Interviewer: The target is cellulose synthase operon protein D from Yersinia: MQENNDLSQQLDYYRQHQHQSGWQNVVQVLFLGIQANAENADARAFLHSMGANLAQQQQLPLSHTVGELEDNINRLWANYHWGFVHIDANEQEIRLTHSAWPNTDNAGEQKQWKSAFAAFLAGIYGTWLNQQGGDPEINARWLDNEIEGPLVFRYKRGI

The starting minibinder is: KFSPRLKKFALRQLRILMVLLREDPDPSPEDREFLKVFIKQLADEDDEAAEFYKEFAEEEEKQ

Modelled complex:
Amino acid sequence: MQENNDLSQQLDYYRQHQHQSGWQNVVQVLFLGIQANAENADARAFLHSMGANLAQQQQLPLSHTVGELEDNINRLWANYHWGFVHIDANEQEIRLTHSAWPNTDNAGEQKQWKSAFAAFLAGIYGTWLNQQGGDPEINARWLDNEIEGPLVFRYKRGI
Amino acid sequence: KFSPRLKKFALRQLRILMVLLREDPDPSPEDREFLKVFIKQLADEDDEAAEFYKEFAEEEEKQ
């Protein structure tokens, strides 16, 4: 049970250096509890709405470049200790790669927390991109295809 | 529109977060903003949450 604990402790150490005090743990309990008390689609919709509402309250300065937008977002994420984002844009889509996001120490809850946090971030990123000049009918969509890596979102007309 | 069970659970957790915020000797403005956003989301759909939002706003004015 504890024999591979050294590698796990190293990963937890890096995660804890990205974590704020007890507030982050309580937010994780809230998000996981929402998932436990609703059907998956309802929980995702609620968490997405929470993210969108946060983005309405935390509006970003108008950015002239993708790099400027990325810098403004990452300044905010650094204050929250929620990792950082890299934004790639082309004529067909905007892709956001969110790395070093806070994870739970409880292995049995990591998939649920990842899904909850991704739904929340999708609401945030979709709303910010709409505020920066995007189409309000476009949503940021989490691309659930990487279990152990960053969270990847796509903002594209037609989804 | 969210289920009554989810709304009741969420409101209970948000009250706990408010207690923790009060007990924090050096709270970040971001923590307070998070709590306000989450309460507001429920307040538009639930009278109990609306009363809680009023309580929260009145405490901010005293600070």

Designer: All structures and binding outcomes here are predictions, untested by experiment.

Interviewer: With the starting design as our template, what does F34Y do?

Designer: It is predicted to bind worse. The binder's F34, on helix 2, sits against the target's L54, Y80 and W82, whereas the tyrosine variant cannot be placed reliably. The added hydroxyl may be hard to accommodate among those largely nonpolar side chains.

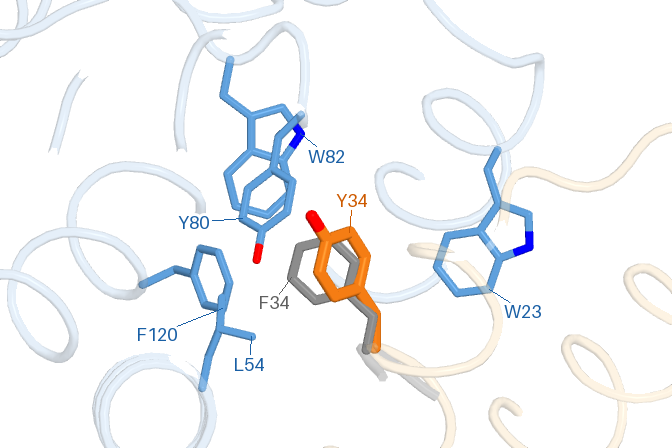
F34Y near the target's L54, Y80 and W82, with the old side chain gray, the new one orange and target residues blue. Throughout, dashed lines are the polar contacts of just the one model drawn; the description keeps to bonds found in a majority of the models.

Interviewer: What about L20N, on helix 1?

Designer: Predicted affinity is about the same. Leucine and asparagine both only graze the target's V26, so the position seems too peripheral for polarity to matter much.

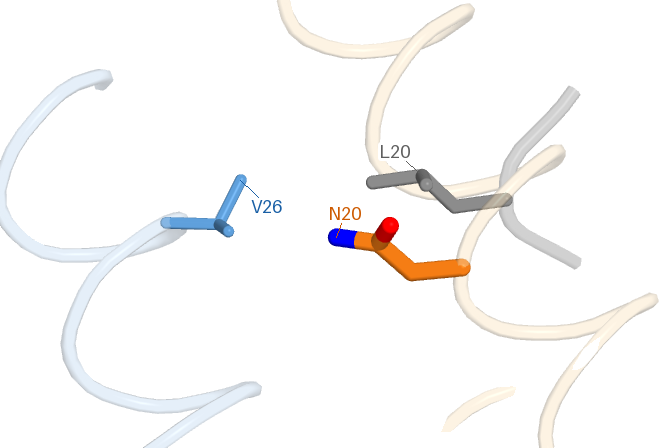
L20N beside the target's V26.

Interviewer: And F9T+L17M, on the same helix?

Designer: Computed binding holds steady. The binder's F9 covers the target's G33, I34 and N37, of which threonine keeps only N37. M17 trades the target's W23 for L30, and the binder's A10 picks up I34. These gains may offset the lost ring.

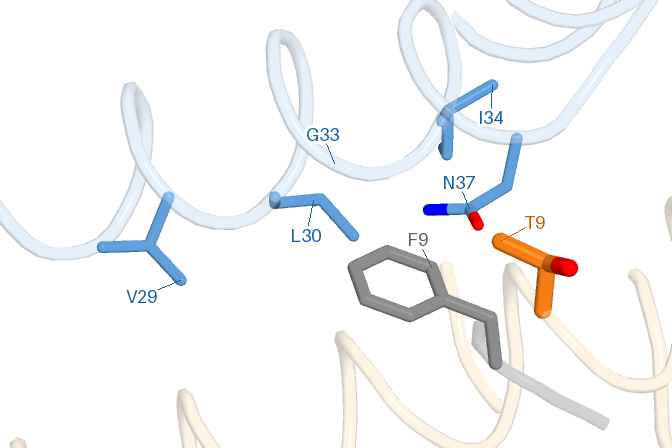
F9T with the target's G33, I34 and N37.

Interviewer: How does L17M fare alone?

Designer: It makes no real difference to predicted affinity. Methionine meets the target's W23 and V26 just as leucine does, one flexible nonpolar side chain standing in for another.

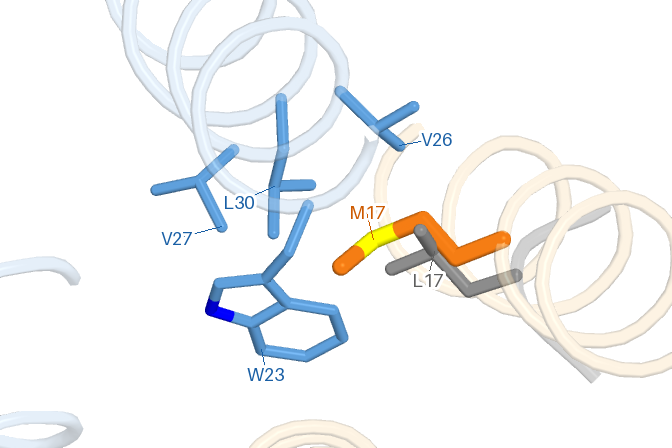
L17M near the target's W23 and V26.

Interviewer: What happens with L17S+E30I?

Designer: The variant is predicted to bind about as well as the template. The small serine only brushes the target's W23 and V26, while I30, on helix 2, keeps glutamate's contact with the target's Y80 and adds N79. The effects could cancel, or both could be minor.

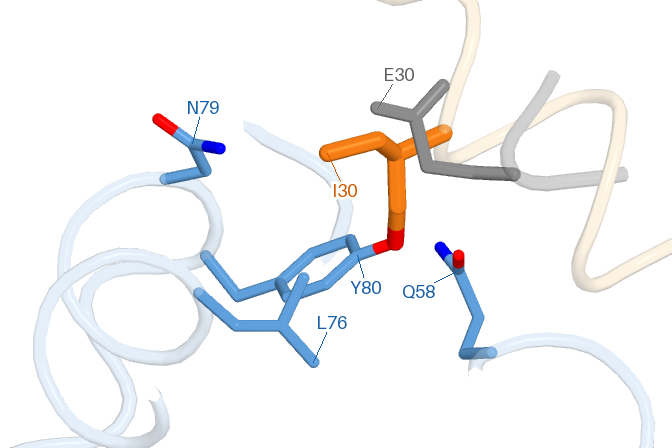
E30I beside the target's N79 and Y80.

Interviewer: And an aromatic ring, with L17F?

Designer: Computed binding stays level. Phenylalanine keeps the target's V26 but loses W23. Since small, flexible and aromatic side chains all pass here, position 17 appears to contribute little.

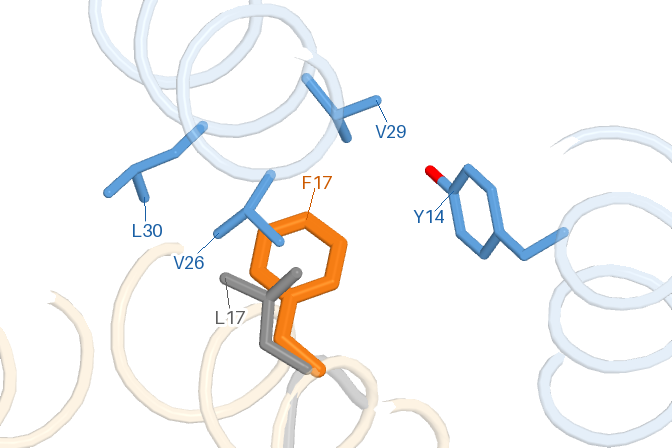
L17F near the target's V26 and L30, with the old binder overlaid on the new pose.

Interviewer: What does Q13D do on helix 1?

Designer: Predicted affinity hardly moves. Aspartate rests against the target's L30 as glutamine does, and nearby contacts reshuffle, some gained and some lost. The site apparently tolerates a shorter, charged side chain.

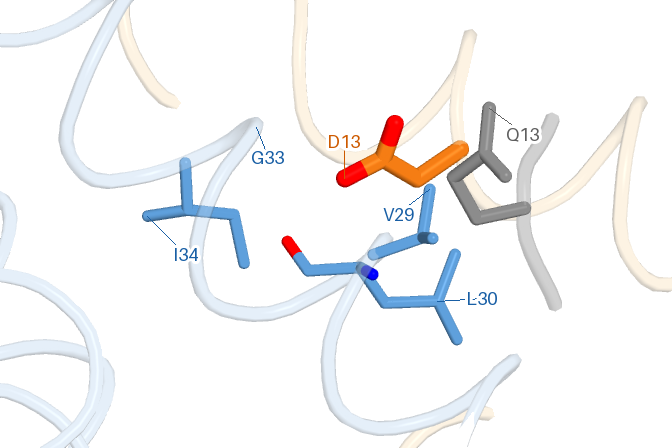
Q13D beside the target's L30.

Interviewer: How about L35E, on helix 2?

Designer: Computed binding is essentially unchanged. Leucine only skims the target's W23, and glutamate makes no lasting contact. The binder shifts, its F34 leaving the target's L54 while its E33 reaches L54 and hydrogen-bonds to Q58, which may compensate.

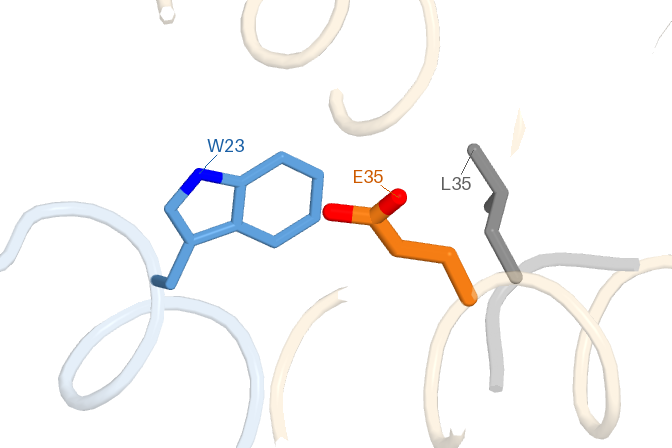
L35E near the target's W23.

Interviewer: And L42K, further along that helix?

Designer: Predicted affinity decreases. The binder's L42 lies against the target's F46, and with lysine no dependable binding arrangement emerges. A charged group is probably a poor substitute for a hydrocarbon covering that ring. The starting design remains the template.

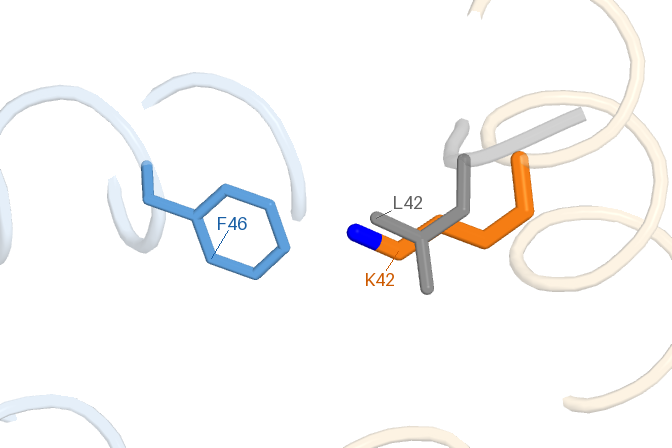
L42K beside the target's F46, with the variant overlaid on the earlier design's pose.

Interviewer: What comes of F9W+R12E?

Designer: Computed binding goes up sharply, and this becomes the template. W9 keeps phenylalanine's contacts with the target's G33, I34 and N37 and extends to L30. Glycine has no side chain, so G33 plausibly leaves room for a broad, flat ring. Elsewhere, the binder's F34 gains the target's L30 and F31 while leaving L54, and the binder's R5 moves its hydrogen bond from N37 to the target's A36 backbone.

Position 12 has no consistent contact as either arginine or glutamate. Tryptophan is thus the more visible explanation, but the charge reversal could matter too, and neither replacement is tried alone.

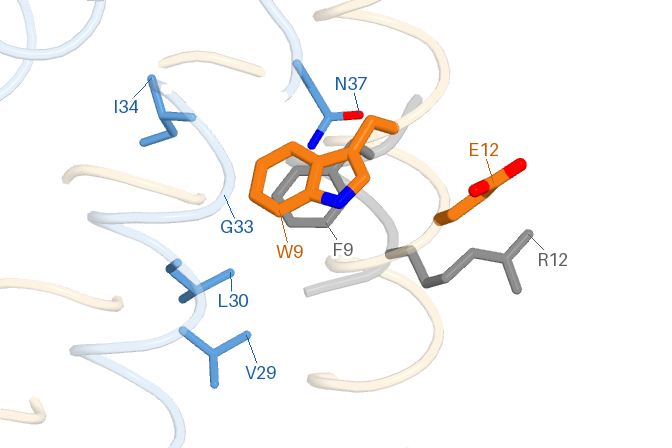
F9W+R12E with the target's L30, G33, I34 and N37.

Interviewer: On that template, what does L6I do?

Designer: The variant is predicted to bind worse. The binder's L6, on helix 1, fits against the target's I34, A38 and F46, and isoleucine loses I34. The binder's F34 also slips off the target's L30 and M50. The two side chains are isomers, but isoleucine branches nearer the backbone, so shape probably matters here as well as hydrophobicity.

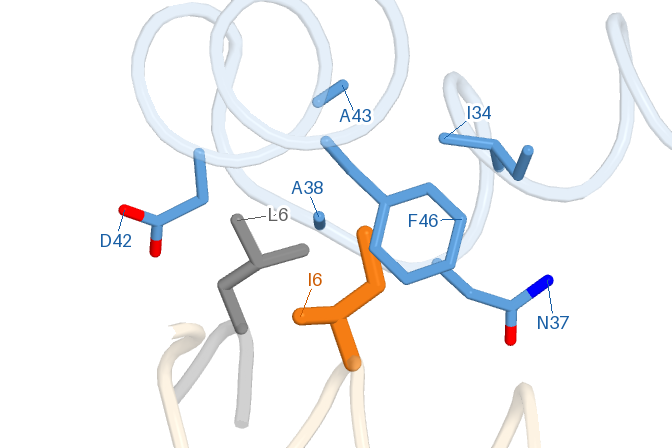
L6I among the target's I34, A38 and F46.

Interviewer: What about K36T+F38M, both on helix 2?

Designer: Predicted affinity falls steeply. In the template, K36 hydrogen-bonds to the target's Q57, and F38 nestles among the target's L30, I34, F46 and M50. The variant has no trustworthy pose. Threonine may be too short for that bond and methionine too slender for that patch, but their shares cannot be separated.

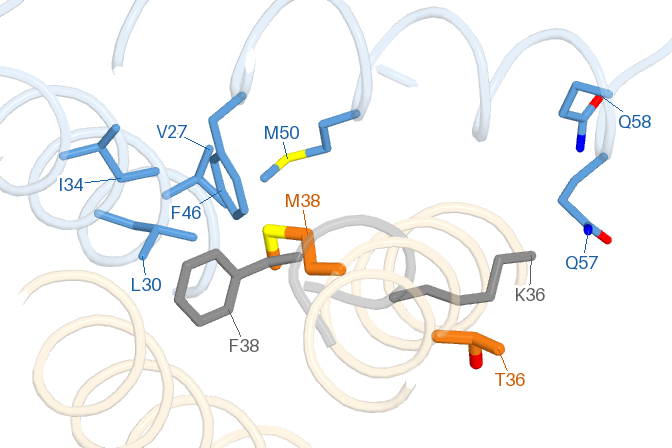
K36T+F38M with the target's L30, I34, F46, M50 and Q57.

Interviewer: And F38Q by itself?

Designer: Computed binding goes down a long way, again without a reliable pose. This time position 38 is isolated. The target's L30, I34, F46 and M50 form a nonpolar surface that likely suits a rigid ring and offers little to a polar amide.

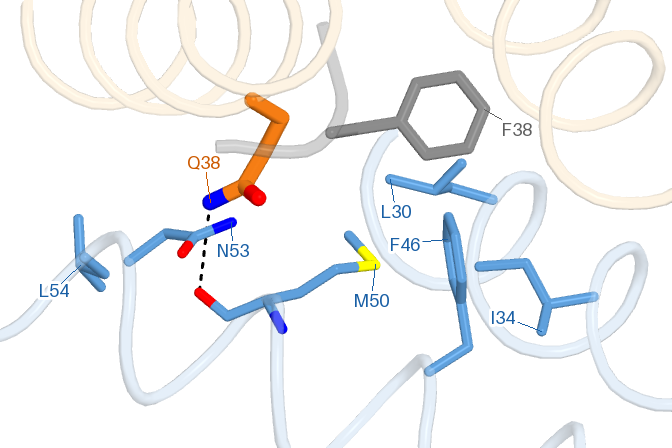
F38Q among the target's L30, I34, F46 and M50.

Interviewer: What happens with W9H?

Designer: Predicted affinity is much lower. Histidine keeps the target's G33, I34 and N37 but falls short of L30, and the binder's R5 loses its bond to the target's A36 backbone. This template seems to depend on tryptophan's larger, less polar ring. Threonine is tolerated here in the starting design, alongside L17M, so the requirement may depend on the rest of the interface.

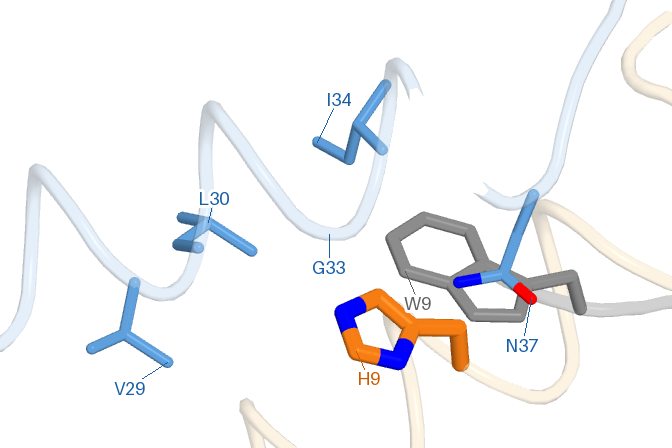
W9H with the target's L30, G33, I34 and N37.

Interviewer: How does Q41V fare, on helix 2?

Designer: Predicted affinity increases, and the replacement joins the template. Glutamine hydrogen-bonds to the target's S49, N53 and F46 backbone. Valine gives up those bonds but still contacts F46, S49 and M50, while on the binder A10 gains the target's F46, and S3 and L6 reach its D42. Interface hydrogen bonds often do little more than replace bonds to water, so a compact nonpolar group may suit F46 and M50 better.

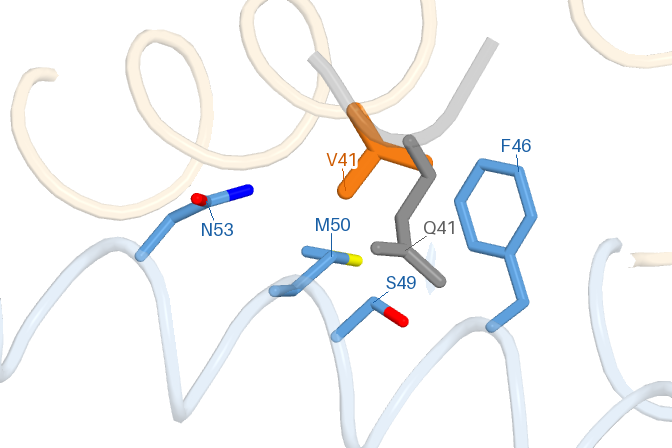
Q41V with the target's F46, S49, M50 and N53.

Interviewer: And D31F, earlier on that helix?

Designer: Computed binding stays about where it is, so the template keeps aspartate. D31 contacts the target's W23, Q24 and V27, with a hydrogen bond to the Q24 backbone. Phenylalanine exchanges Q24 for V26, but the binder's L21, D24 and L35 lose their contacts with W23. The gains and losses appear to balance.

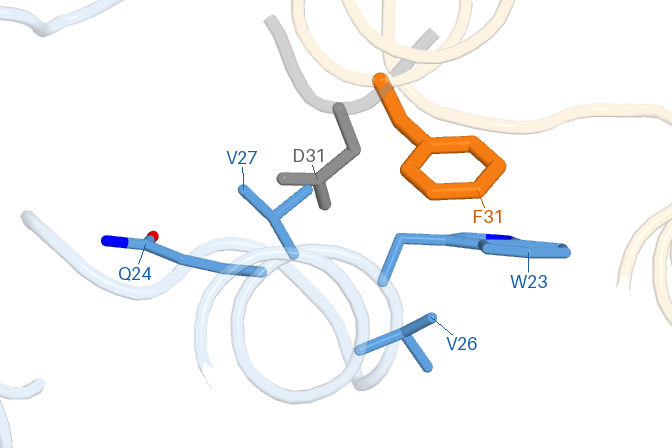
D31F near the target's W23, Q24, V26 and V27.

Interviewer: What does E33Q do?

Designer: It is predicted to bind better and is carried into the template. E33, on helix 2, touches the target's L54 and hydrogen-bonds to Y80. Glutamine stays beside Y80, leaves L54, meets Q58 and hydrogen-bonds to Q57. The binder's E30 also gains the target's N79, though some contacts with W23 disappear. A neutral amide can both donate and accept hydrogen bonds and is easier to bury than a charge, which may suit this uncharged edge.

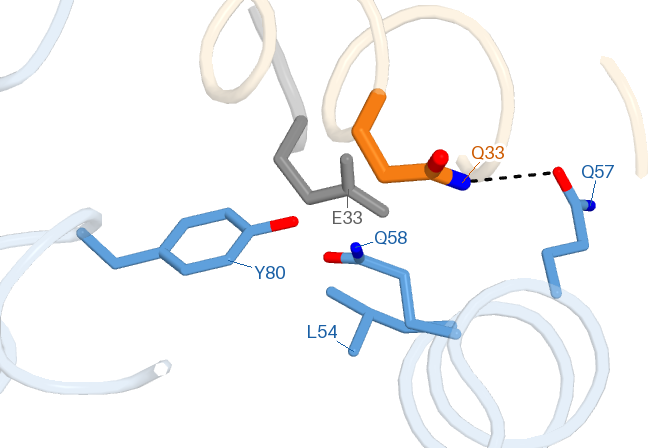
E33Q among the target's L54, Q57, Q58 and Y80.

Interviewer: What about F34H?

Designer: Computed binding drops heavily. In this template, F34 sits among the target's V27, L30, F31, M50 and W82. Histidine keeps only W82 of those and lies toward L54 and Y80 instead. Together with F34Y, this suggests that the site needs a nonpolar ring, and being aromatic is not enough.

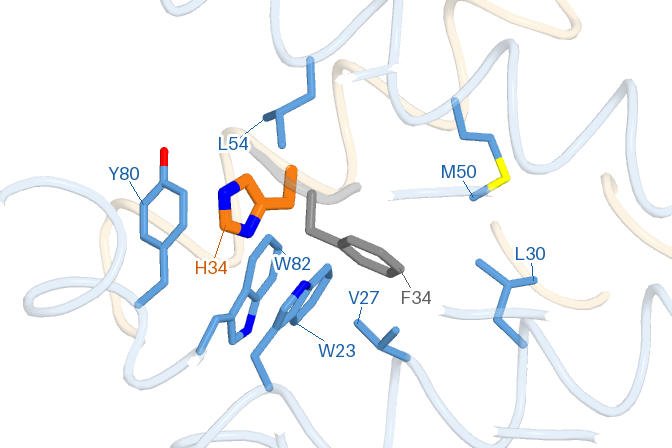
F34H with the target's V27, L30, M50, L54, Y80 and W82.

Interviewer: And R5I+V37I?

Designer: The variant is predicted to bind far worse. On helix 1, R5 hydrogen-bonds to the target's A36 backbone and leans on N37, whereas isoleucine cannot form that bond and scarcely reaches N37. On helix 2, I37 keeps valine's contacts with the target's M50, N53 and L54 and adds F120. The lost bond, crowding by the larger I37, or both could be responsible.

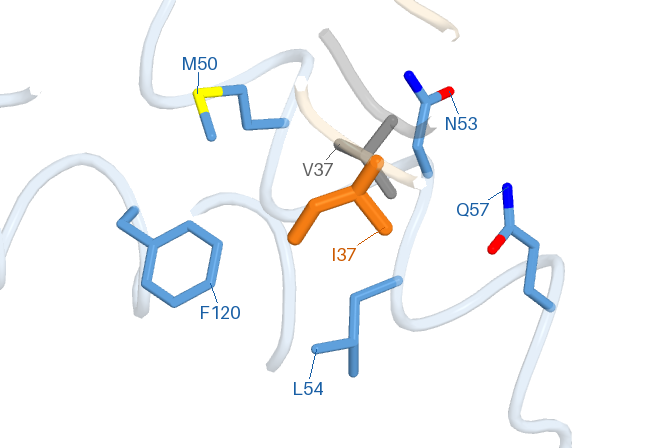
V37I with the target's M50, N53, L54 and F120.

Interviewer: Which design comes out best overall?

Designer: The one carrying F9W+R12E+E33Q+Q41V, which is predicted to bind far better than the start, with a confidently modelled interface.

Its sequence is: KFSPRLKKWALEQLRILMVLLREDPDPSPEDRQFLKVFIKVLADEDDEAAEFYKEFAEEEEKQ

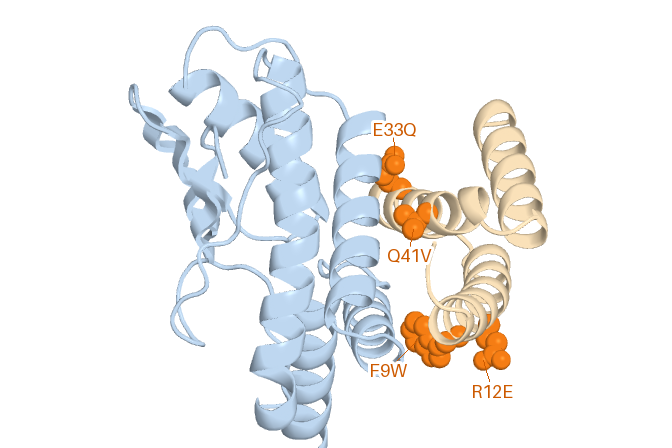
The final complex, with the target pale blue, the binder pale orange and side chains that differ from the start as orange spheres.

Interviewer: So what does this target want from a binder?

Designer: The predictions favor a nonpolar core spread across binder helices 1 and 2. On helix 1, that means a broad tryptophan at 9 over the target's L30, G33 and I34, and leucine at 6 against I34, A38 and F46. On helix 2, they favor phenylalanines at 34 and 38 around the target's L30 and M50, with valine at 41 and leucine at 42 covering F46.

At the edge, they favor neutral glutamine at 33 beside the target's Q57 and Q58. R5 and V37 are worth keeping, and E12 belongs with W9, although their individual contributions are unresolved. Binder positions 13, 17, 20, 31 and 35 look more forgiving. The changes to avoid are polar side chains at 34 or 38, lysine at 42, histidine in place of W9 and isoleucine at 6.